Designing a minibinder for a Bacteroidota guanylate cyclase domain-containing protein

A methionine flanked by two tyrosines marks the site on our target, a guanylate cyclase domain-containing protein from Bacteroidota. The starting binder has 64 residues and three helices.

Target sequence, possibly one domain of the protein: MKNHKYLLYIDILGFADLVKTDYDKIRLLFKKIDELNVHRHNAFQTIVFSDTILILNKIAPRNTHEHEYLVMYACEFAQDLMFRCIDLEIQFRAILTYGDFFYEKLENIEAYHGKALVNAYYKEKDINSLGLFIDKSILQYNTIFKTTQFDKDLDFVFLTQNLERLCYFYDASNIPLDPFLIDQACEFPYLKDEVKILETLKKNIDTQIDSKIRGKYLQAYHFYQQRYKVFIDQLEKNDFDYKIVSPTAEWT

Starting binder: SEFEYFVRRLKNRFYFLLKMGKDDESYEEMLEDFIEEFESVIKEFPDYKERIERLFERFISELR

Predicted starting complex, target first:
């Protein structure tokens, strides 16, 4: 219990190839990681080595609300990374889990280990997809993010909250919508970014030669297609022009 | 911009409070923490003070 922590385990897709072919993009990526909102939150610490980012809470949650708060922030940190990486076109797989985690600074080394880390490592390798996944054992503490089942252990987490609100409050078959109506539910600049995320996934499906990598993009895109079917069908027909939602809105 | 990335964090706390609901025993304490964070945000992003105040007014109108 006292050594149980939330562990957000993030693996950057294609990191080895980037090290070989585009070191400037690696430098930009680490700058984005260094700028994450998580570093402004005293309750969390971040460990980075190679293509792996570990984010965990320092102090164990004492009640249900603290569990919910930590889960909300851990998901938000993955969301933050997702948005900051749009222009770099960098994707990741991430797992949020809860379990034994030990960190110790000894005289000559810093050591960390535990069942949460072992489980995240093995589960991450089996994810043929991209995006944020949450362990079903902690779903009860997820409050503001929608999810869908991925496998027996994990759900996929929908981090595209403006898209979710658009599709929840409005009938996407009635696009174009009055910007005044949408503005009450969504922020146009953020919805624009969420459409860019979807467009990048589709572009990689269409252009990626490596079938294993393409499969990860396919599975990730499929989660969005299943949940936001009407809206995504319209985006695909219109070359992902986000302005089709409300052409007269202020998108900047 | 750093401000725009940070605002997403504030929006998630807003949604969290909406989901929790006004009748929850922890609501008032967490609402006060959220209000205090807006004061801190103004100090960190002074050039965005007017935008921050508009967001605050919008969020508070739904939380109170």
């Amino acid at each position: 219990m006292k050594n149980h922590k939330y562990l957000l385990y993030i693996d950057i897709l294609g990191f080895a190839d980037l090290v070989k072919t585009d070191y400037d993009k690696i430098r930009l990526l680490f700058k984005k990681i260094d700028e994450l909102n998580v570093h402004r939150h005293n309750a969390f610490q971040t460990i980075v080595f190679s293509d792996t980012i570990l984010i965990l809470n320092k102090i164990a949650p004492r009640n249900t609300h603290e569990h919910e708060y930590l889960v909300m922030y851990a998901c938000e940190f993955a969301q933050d990374l997702m948005f900051r990486c749009i222009d770099l076109e960098i994707q990741f797989r991430a797992i949020l889990t809860y379990g034994d985690f030990f960190y110790e600074k000894l005289e000559n080394i810093e050591a960390y280990h535990g069942k949460a880390l072992v489980n995240a490592y093995y589960k991450e390798k089996d994810i043929n997809s991209l995006g944020l996944f949450i362990d079903k054992s902690i779903l009860q503490y997820n409050t503001i993010f929608k999810t869908t089942q991925f496998d027996k252990d994990l759900d996929f987490v929908f981090l595209t909250q403006n898209l979710e609100r658009l599709c929840y409050f409005y009938d996407a078959s009635n696009i174009p919508l009055d910007p005044f109506l949408i503005d009450q539910a969504c922020e146009f600049p953020y919805l624009k970014d969420e459409v860019k995320i979807l467009e990048t996934l589709k572009k990689n499906i269409d252009t990626q030669i490596d079938s294993k990598i393409r499969g990860k993009y396919l599975q990730a895109y499929h989660f969005y297609q299943q949940r936001y079917k009407v809206f995504i069908d319209q985006l695909e027909k219109n070359d992902f022009d986000y302005k089709i939602v409300s052409p007269t809105a202020e998108w900047t | 911009s750093e401000f725009e990335y940070f605002v997403r964090r504030l929006k998630n706390r807003f949604y969290f409070l909406l989901k929790m609901g006004k009748d929850d025993e922890s609501y008032e304490e967490m609402l006060e923490d959220f209000i205090e964070e807006f004061e801190s945000v103004i100090k960190e992003f002074p050039d965005y003070k007017e935008r921050i105040e508009r967001l605050f007014e919008r969020f508070i109108s739904e939380l109170r």

Every structure and outcome here is computed, and none has been checked by experiment. Each candidate makes replacements in the baseline, the best binder so far, so "position" always refers to the binder.

1. Is F to R at position 16, with R to Y at position 58, an upgrade? In helix 1, F16 rests against target E68, Y69, M72, T143 and I144; in helix 3, R58 forms a salt bridge with target E187. No, it is a large predicted downgrade. R16 pairs with target E68 but leaves Y69 and T143, and Y58 loses the bridge. Charge may be a poor substitute for a ring in this largely nonpolar patch, though either replacement could be costly.

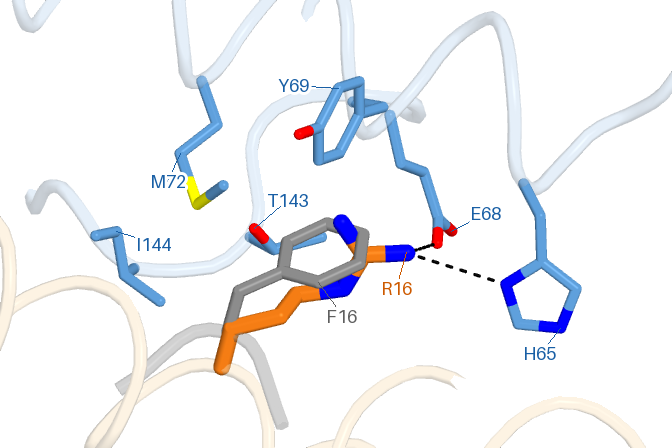
F to R at position 16 beside target E68, Y69, M72 and I144, with the old side chain gray, the new one orange and target residues blue. Dashes in these pictures mark polar contacts in a single prediction; the description keeps to bonds found in a majority of the models.

2. Binder E2 bridges to target R40 and R84, E4 has no steady partner, and V7 touches target Y190. With E to L at position 2, E to I at position 4 and V to L at position 7, does the binder become less sticky? Yes, it is predicted to. L7 shifts to target P189, while L2 and I4 only graze the target. The added nonpolar surface probably cannot repay the lost salt bridges.

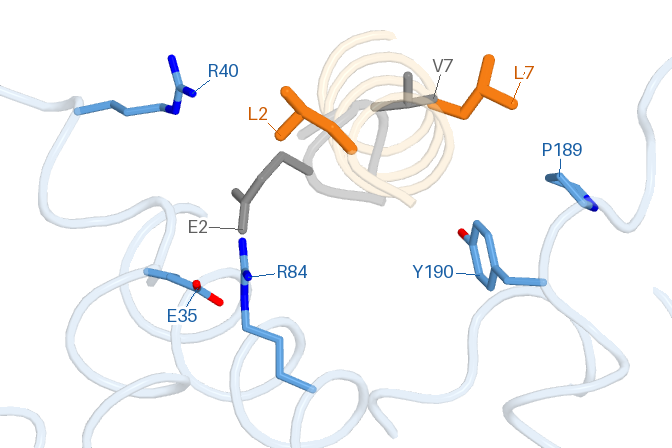
E to L at position 2 and V to L at position 7, with target R40, R84, P189 and Y190.

3. Will R to W at position 8 and F to S at position 16 make binding worse? R8 lies against target F83 and Y190, and F16 covers the patch around target M72. Yes, predicted binding is far worse. The binder cannot be placed reliably, so no contacts explain the result.

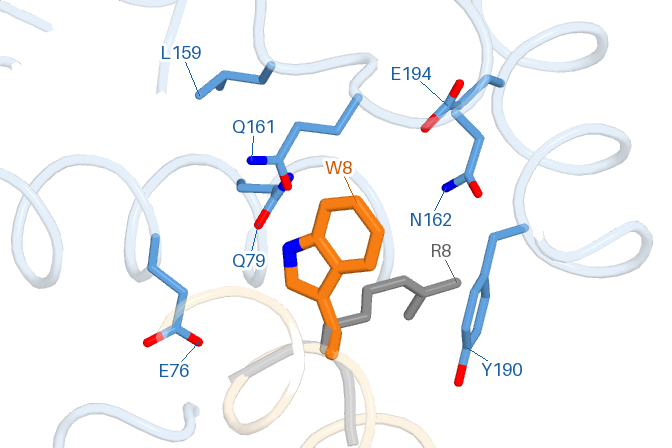
R to W at position 8, laid onto the baseline's pose, with target Q79, Q161 and Y190.

4. Binder N12 hydrogen-bonds to target Q79, F16 meets target M72, and loop residue D24 hydrogen-bonds to target H65. Do N to Y at position 12, F to R at position 16 and D to N at position 24 upgrade the baseline? No, the computed downgrade is large, and the pose is uncertain. Removing F16 is a recurring suspect, although it has never been the only change.

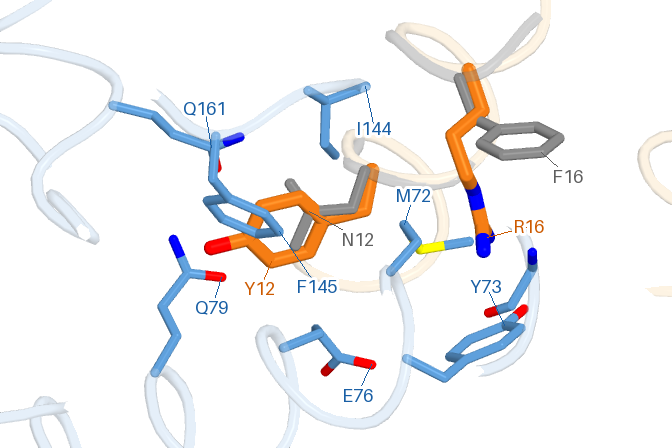
N to Y at position 12 and F to R at position 16, laid onto the baseline's pose, with target Y69, M72, Q79 and I144.

5. Does stickiness fall with R to Q at position 9, R to F at position 13 and F to T at position 16? R9 touches target E76, while R13 hydrogen-bonds to target Y73 and shares target M72 with F16. Yes, predicted stickiness falls sharply. No dependable pose emerges, but a ring at position 13 evidently does not rescue this combination.

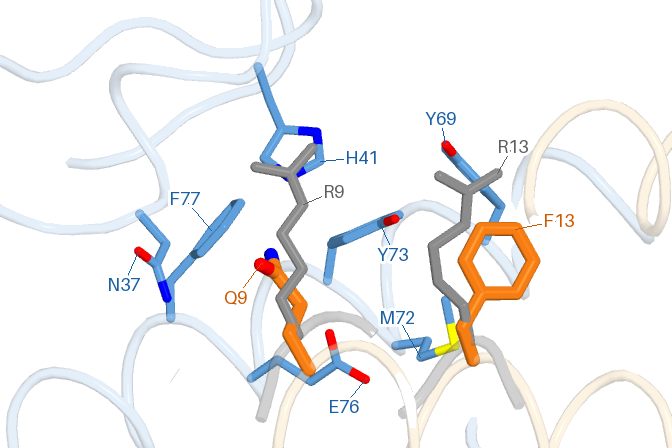
R to Q at position 9 and R to F at position 13, with target M72, Y73 and E76.

6. Binder K11 leans on target Y190, and M30 in helix 2 has no lasting contact. Will a candidate with K to R at position 11 and M to Y at position 30 bind worse? No, it is predicted to bind better and becomes the baseline. R11 hydrogen-bonds to the backbone of target C186, despite the like charge of target R165 nearby. Y30 settles against target H65 and Y69, bringing helix 2 into that patch. Either addition could explain the gain.

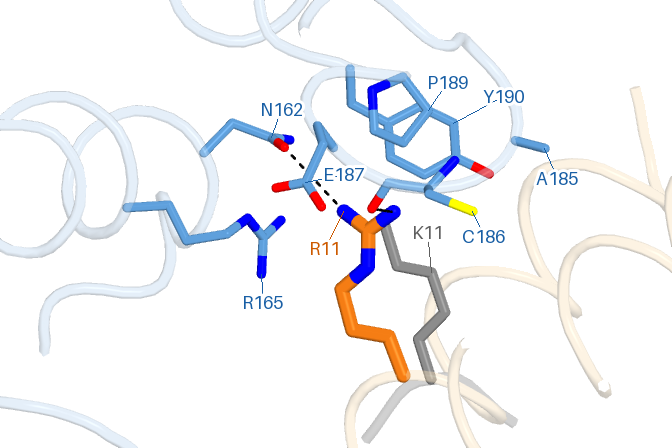
K to R at position 11, with target R165, C186 and Y190.

7. Is Y to I at position 15, with S to M at position 26, an upgrade? Y15 touches target I144 and hydrogen-bonds to target R165, while S26 brushes target H65. No, the prediction is a sideways move, and the baseline stays. I15 still meets target I144, and M26 rests on target H65. A nonpolar side chain may suffice at position 15, or the new contact may offset a loss.

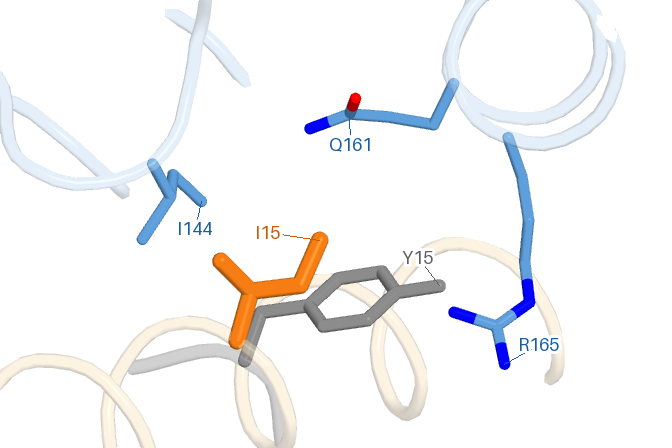
Y to I at position 15, with target I144, Q161 and R165.

8. Binder F6 lies along target R40, R11 bonds to the backbone of target C186, and M20 touches target H65. Do F to Y at position 6, R to I at position 11 and M to R at position 20 make the binder less sticky? Yes, much less, by prediction. R20 gains a salt bridge to target E68, but Y6 and I11 make only glancing contact. Looser packing and the missing backbone bond plausibly outweigh that bridge.

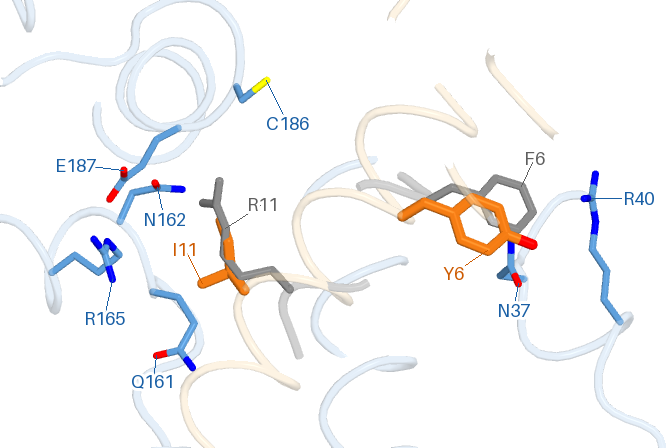
R to I at position 11 and F to Y at position 6, with target N37, R40, R165 and C186.

9. Will binding suffer with E to Y at position 4, V to I at position 7 and R to Y at position 11? E4 lacks a steady partner, V7 meets target Y190, and R11 bonds to target C186. No, predicted binding is about equal, so the baseline stands. Y11 hydrogen-bonds to the backbone of target C186 and E187, and both it and I7 reach target P189, which Y4 skims. This suggests that hydrogen bonding matters more than charge at position 11.

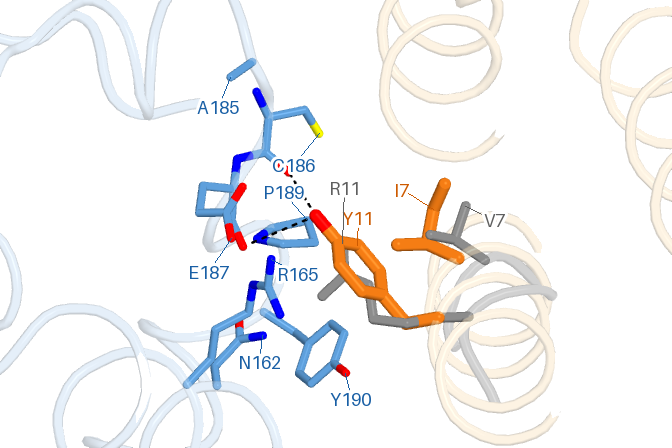
R to Y at position 11 and V to I at position 7, with target C186, E187, P189 and Y190.

10. Binder Y5 grazes target N37, D80 and R84; R13 engages target Y69, M72, Y73 and E76; and R58 pairs with target E187. Are Y to H at position 5, R to K at position 13 and R to K at position 58 an upgrade? Yes, a predicted upgrade, and all three enter the baseline. H5 rests on target R84 and makes a backbone hydrogen bond with target N37. K13 gives up the bridge to target E76 but holds the tyrosine patch, and K58 keeps its bridge while adding target A185. Binder D33 also picks up target Y69. The fit may improve in several places, and no single replacement can take the credit.

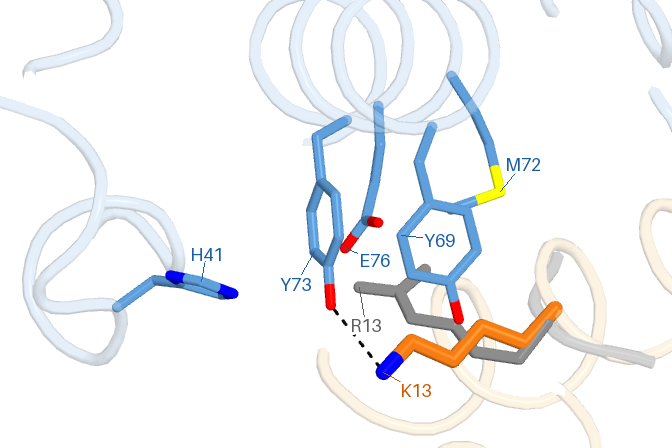
R to K at position 13, with target Y69, M72, Y73 and E76.

11. Is the binder less sticky with R to Y at position 9, Y to D at position 15 and M to S at position 20? R9 bridges to target E76, Y15 lies against target I144 and Q161, and M20 meets target H65. Yes, it is expected to be. Y9 touches target E76 without a bridge, D15 retains only target I144, and S20 loses contact. The shorter polar side chains probably cover this surface less well.

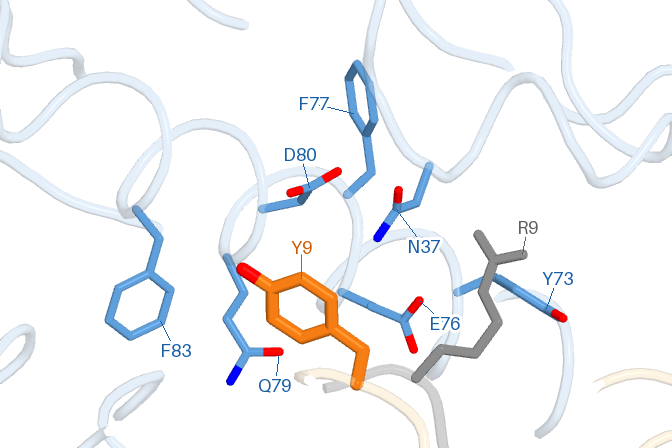
R to Y at position 9, with target Y73, E76 and F77.

12. Binder K58 pairs with target E187, whereas E36 and F59 have no steady target contact. Will E to R at position 36, K to R at position 58 and F to Y at position 59 weaken binding? No, modelled binding is about the same, and the baseline is kept. R58 reproduces the lysine's contacts, and the other two remain unengaged. Either positive side chain seems to serve at position 58.

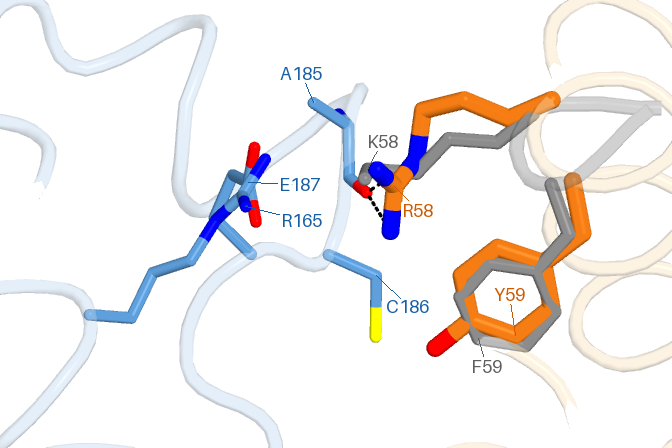
K to R at position 58 and F to Y at position 59, with target R165, A185 and E187.

13. Is R to A at position 9, with S to G at position 40, an upgrade? R9 touches target Y73 and bridges to target E76, while S40 has no stable partner. No, it is a computed sideways move and is not adopted. A9 still touches target E76 but cannot pair with its charge, suggesting that this salt bridge is dispensable.

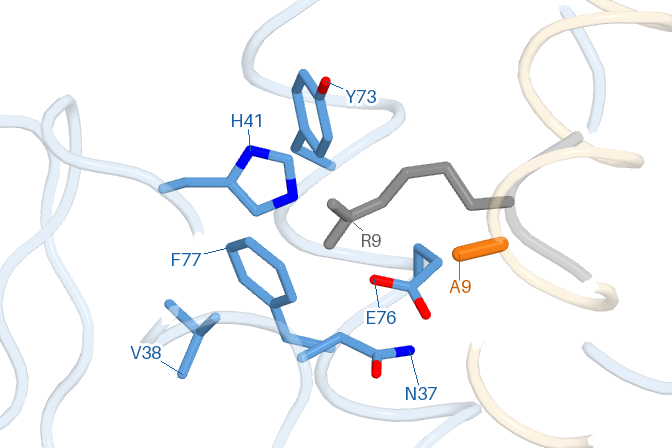
R to A at position 9, with target H41, Y73 and E76.

14. Binder F6 contacts target N37 and R40, D24 bonds to target H65, and E62 bridges to target R165. With F to S at position 6, D to G at position 24 and E to K at position 62, does stickiness drop? Yes, a drop is predicted. S6 and G24 lose their contacts, and K62 puts a positive charge near target R165. Lost packing, a lost bond and repulsion could each contribute.

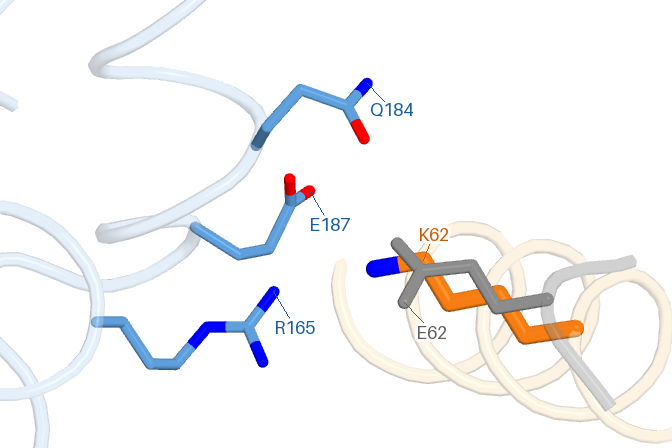
E to K at position 62, with target R165, Q184 and E187.

15. Will a candidate with Y to D at position 15 and D to G at position 24 bind worse? Y15 covers target I144 and Q161, and D24 bonds to target H65. Yes, far worse in the prediction. D15 keeps only target I144, and binder E25 takes over the bond to target H65. A charge beside nonpolar isoleucine may be costly, and glycine may loosen the loop. The contacts do not explain why this pair fares worse than candidates 11 and 14.

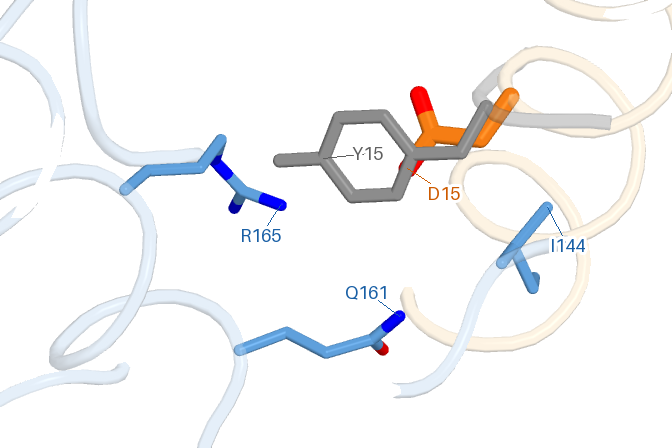
Y to D at position 15, with target I144, Q161 and R165.

16. Neither D23 in the binder's loop nor R54 in helix 3 holds a steady target contact. Are D to R at position 23 and R to A at position 54 an upgrade? No, the predicted move is sideways, leaving the baseline in place. Neither new side chain engages the target, which probably explains the indifference.

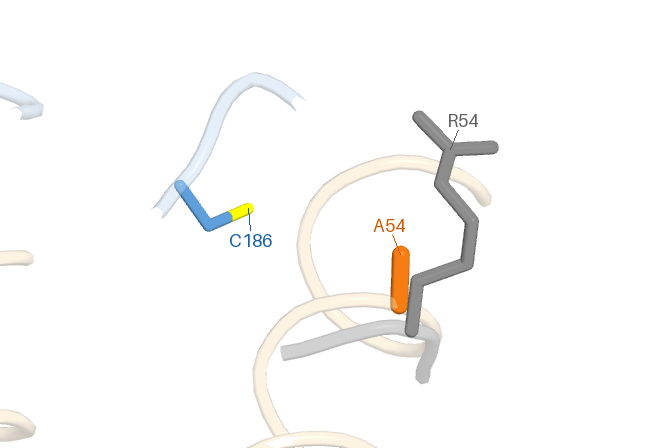
R to A at position 54, with target C186.

17. Do R to S at position 8 and Y to I at position 30 make the binder less sticky? R8 stretches across target Q79, F83 and Y190 and bridges to target D80; Y30 spans target H65 and Y69. Yes, the computed grip weakens. S8 keeps only target Y190 and I30 only target Y69, while binder H5 loses its contacts. The smaller side chains seem unable to span these surfaces.

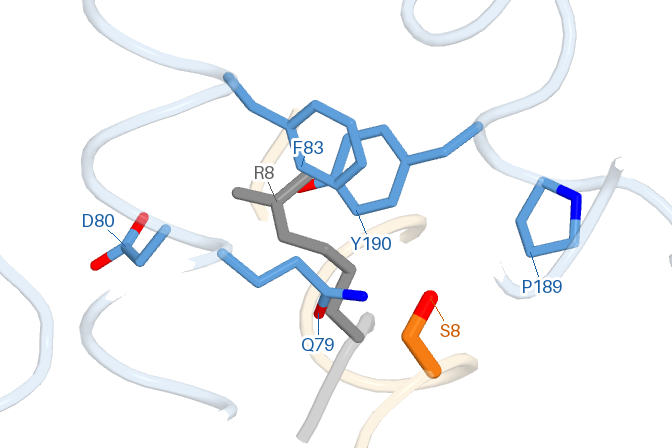
R to S at position 8, with target Q79, D80, F83 and Y190.

18. Binder R9 bridges to target E76, and K13 lies against target Y69, M72 and Y73. Will R to S at position 9 and K to R at position 13 worsen binding? No, it is predicted to be about equal, and the baseline holds. S9 hydrogen-bonds to target E76 while R13 supplies the salt bridge, so neighbors along the helix appear able to trade roles.

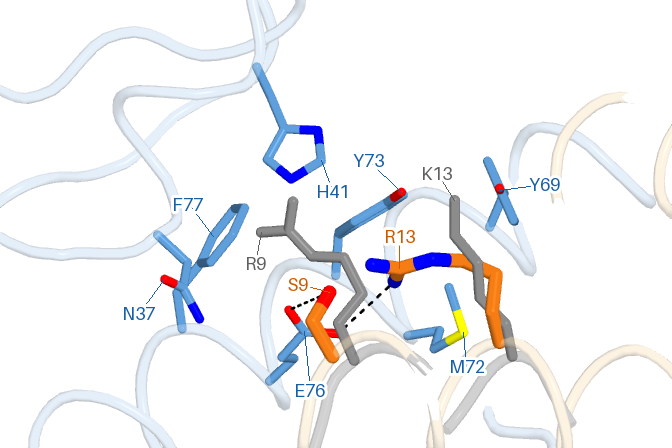
K to R at position 13 and R to S at position 9, with target Y69, M72, Y73 and E76.

The best design overall is candidate 10, which has a confidently modelled interface and is predicted to bind better than the start. It carries Y to H at position 5, K to R at position 11, R to K at position 13, M to Y at position 30 and R to K at position 58.

Final binder: SEFEHFVRRLRNKFYFLLKMGKDDESYEEYLEDFIEEFESVIKEFPDYKERIERLFEKFISELR

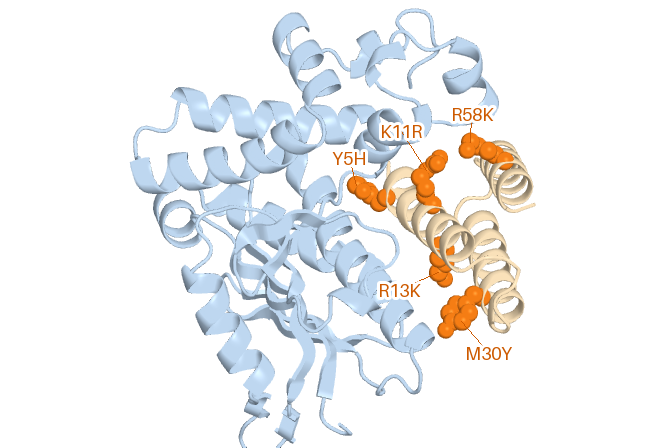
The final complex, with the target pale blue, the binder pale orange and side chains that differ from the start as orange spheres.

What does this target want from a binder? Because replacements come in groups, each preference is an inference. The predictions favor an interface carried by helix 1, with phenylalanine at position 16 against target Y69 and M72, and a long arginine at position 8 reaching target D80, F83 and Y190. They also favor phenylalanine at position 6, a side chain at position 11 that can hydrogen-bond to the target's backbone, and tyrosine or isoleucine at position 15 against target I144. Histidine at position 5 belongs to a favored combination, and position 13 accepts lysine or arginine.

Around that core, the predictions favor tyrosine at position 30, methionine at position 20 and aspartate at position 24, all near target H65. Charges should complement the target: acidic at position 2 for target R40 and R84, acidic at position 62 for target R165, and basic at position 58 for target E187. Position 9 tolerates small residues. The changes to avoid are removing the ring at position 16, putting aspartate at position 15, shrinking the side chains at positions 6, 8 and 30, and trading nonpolar packing for a salt bridge to target E68.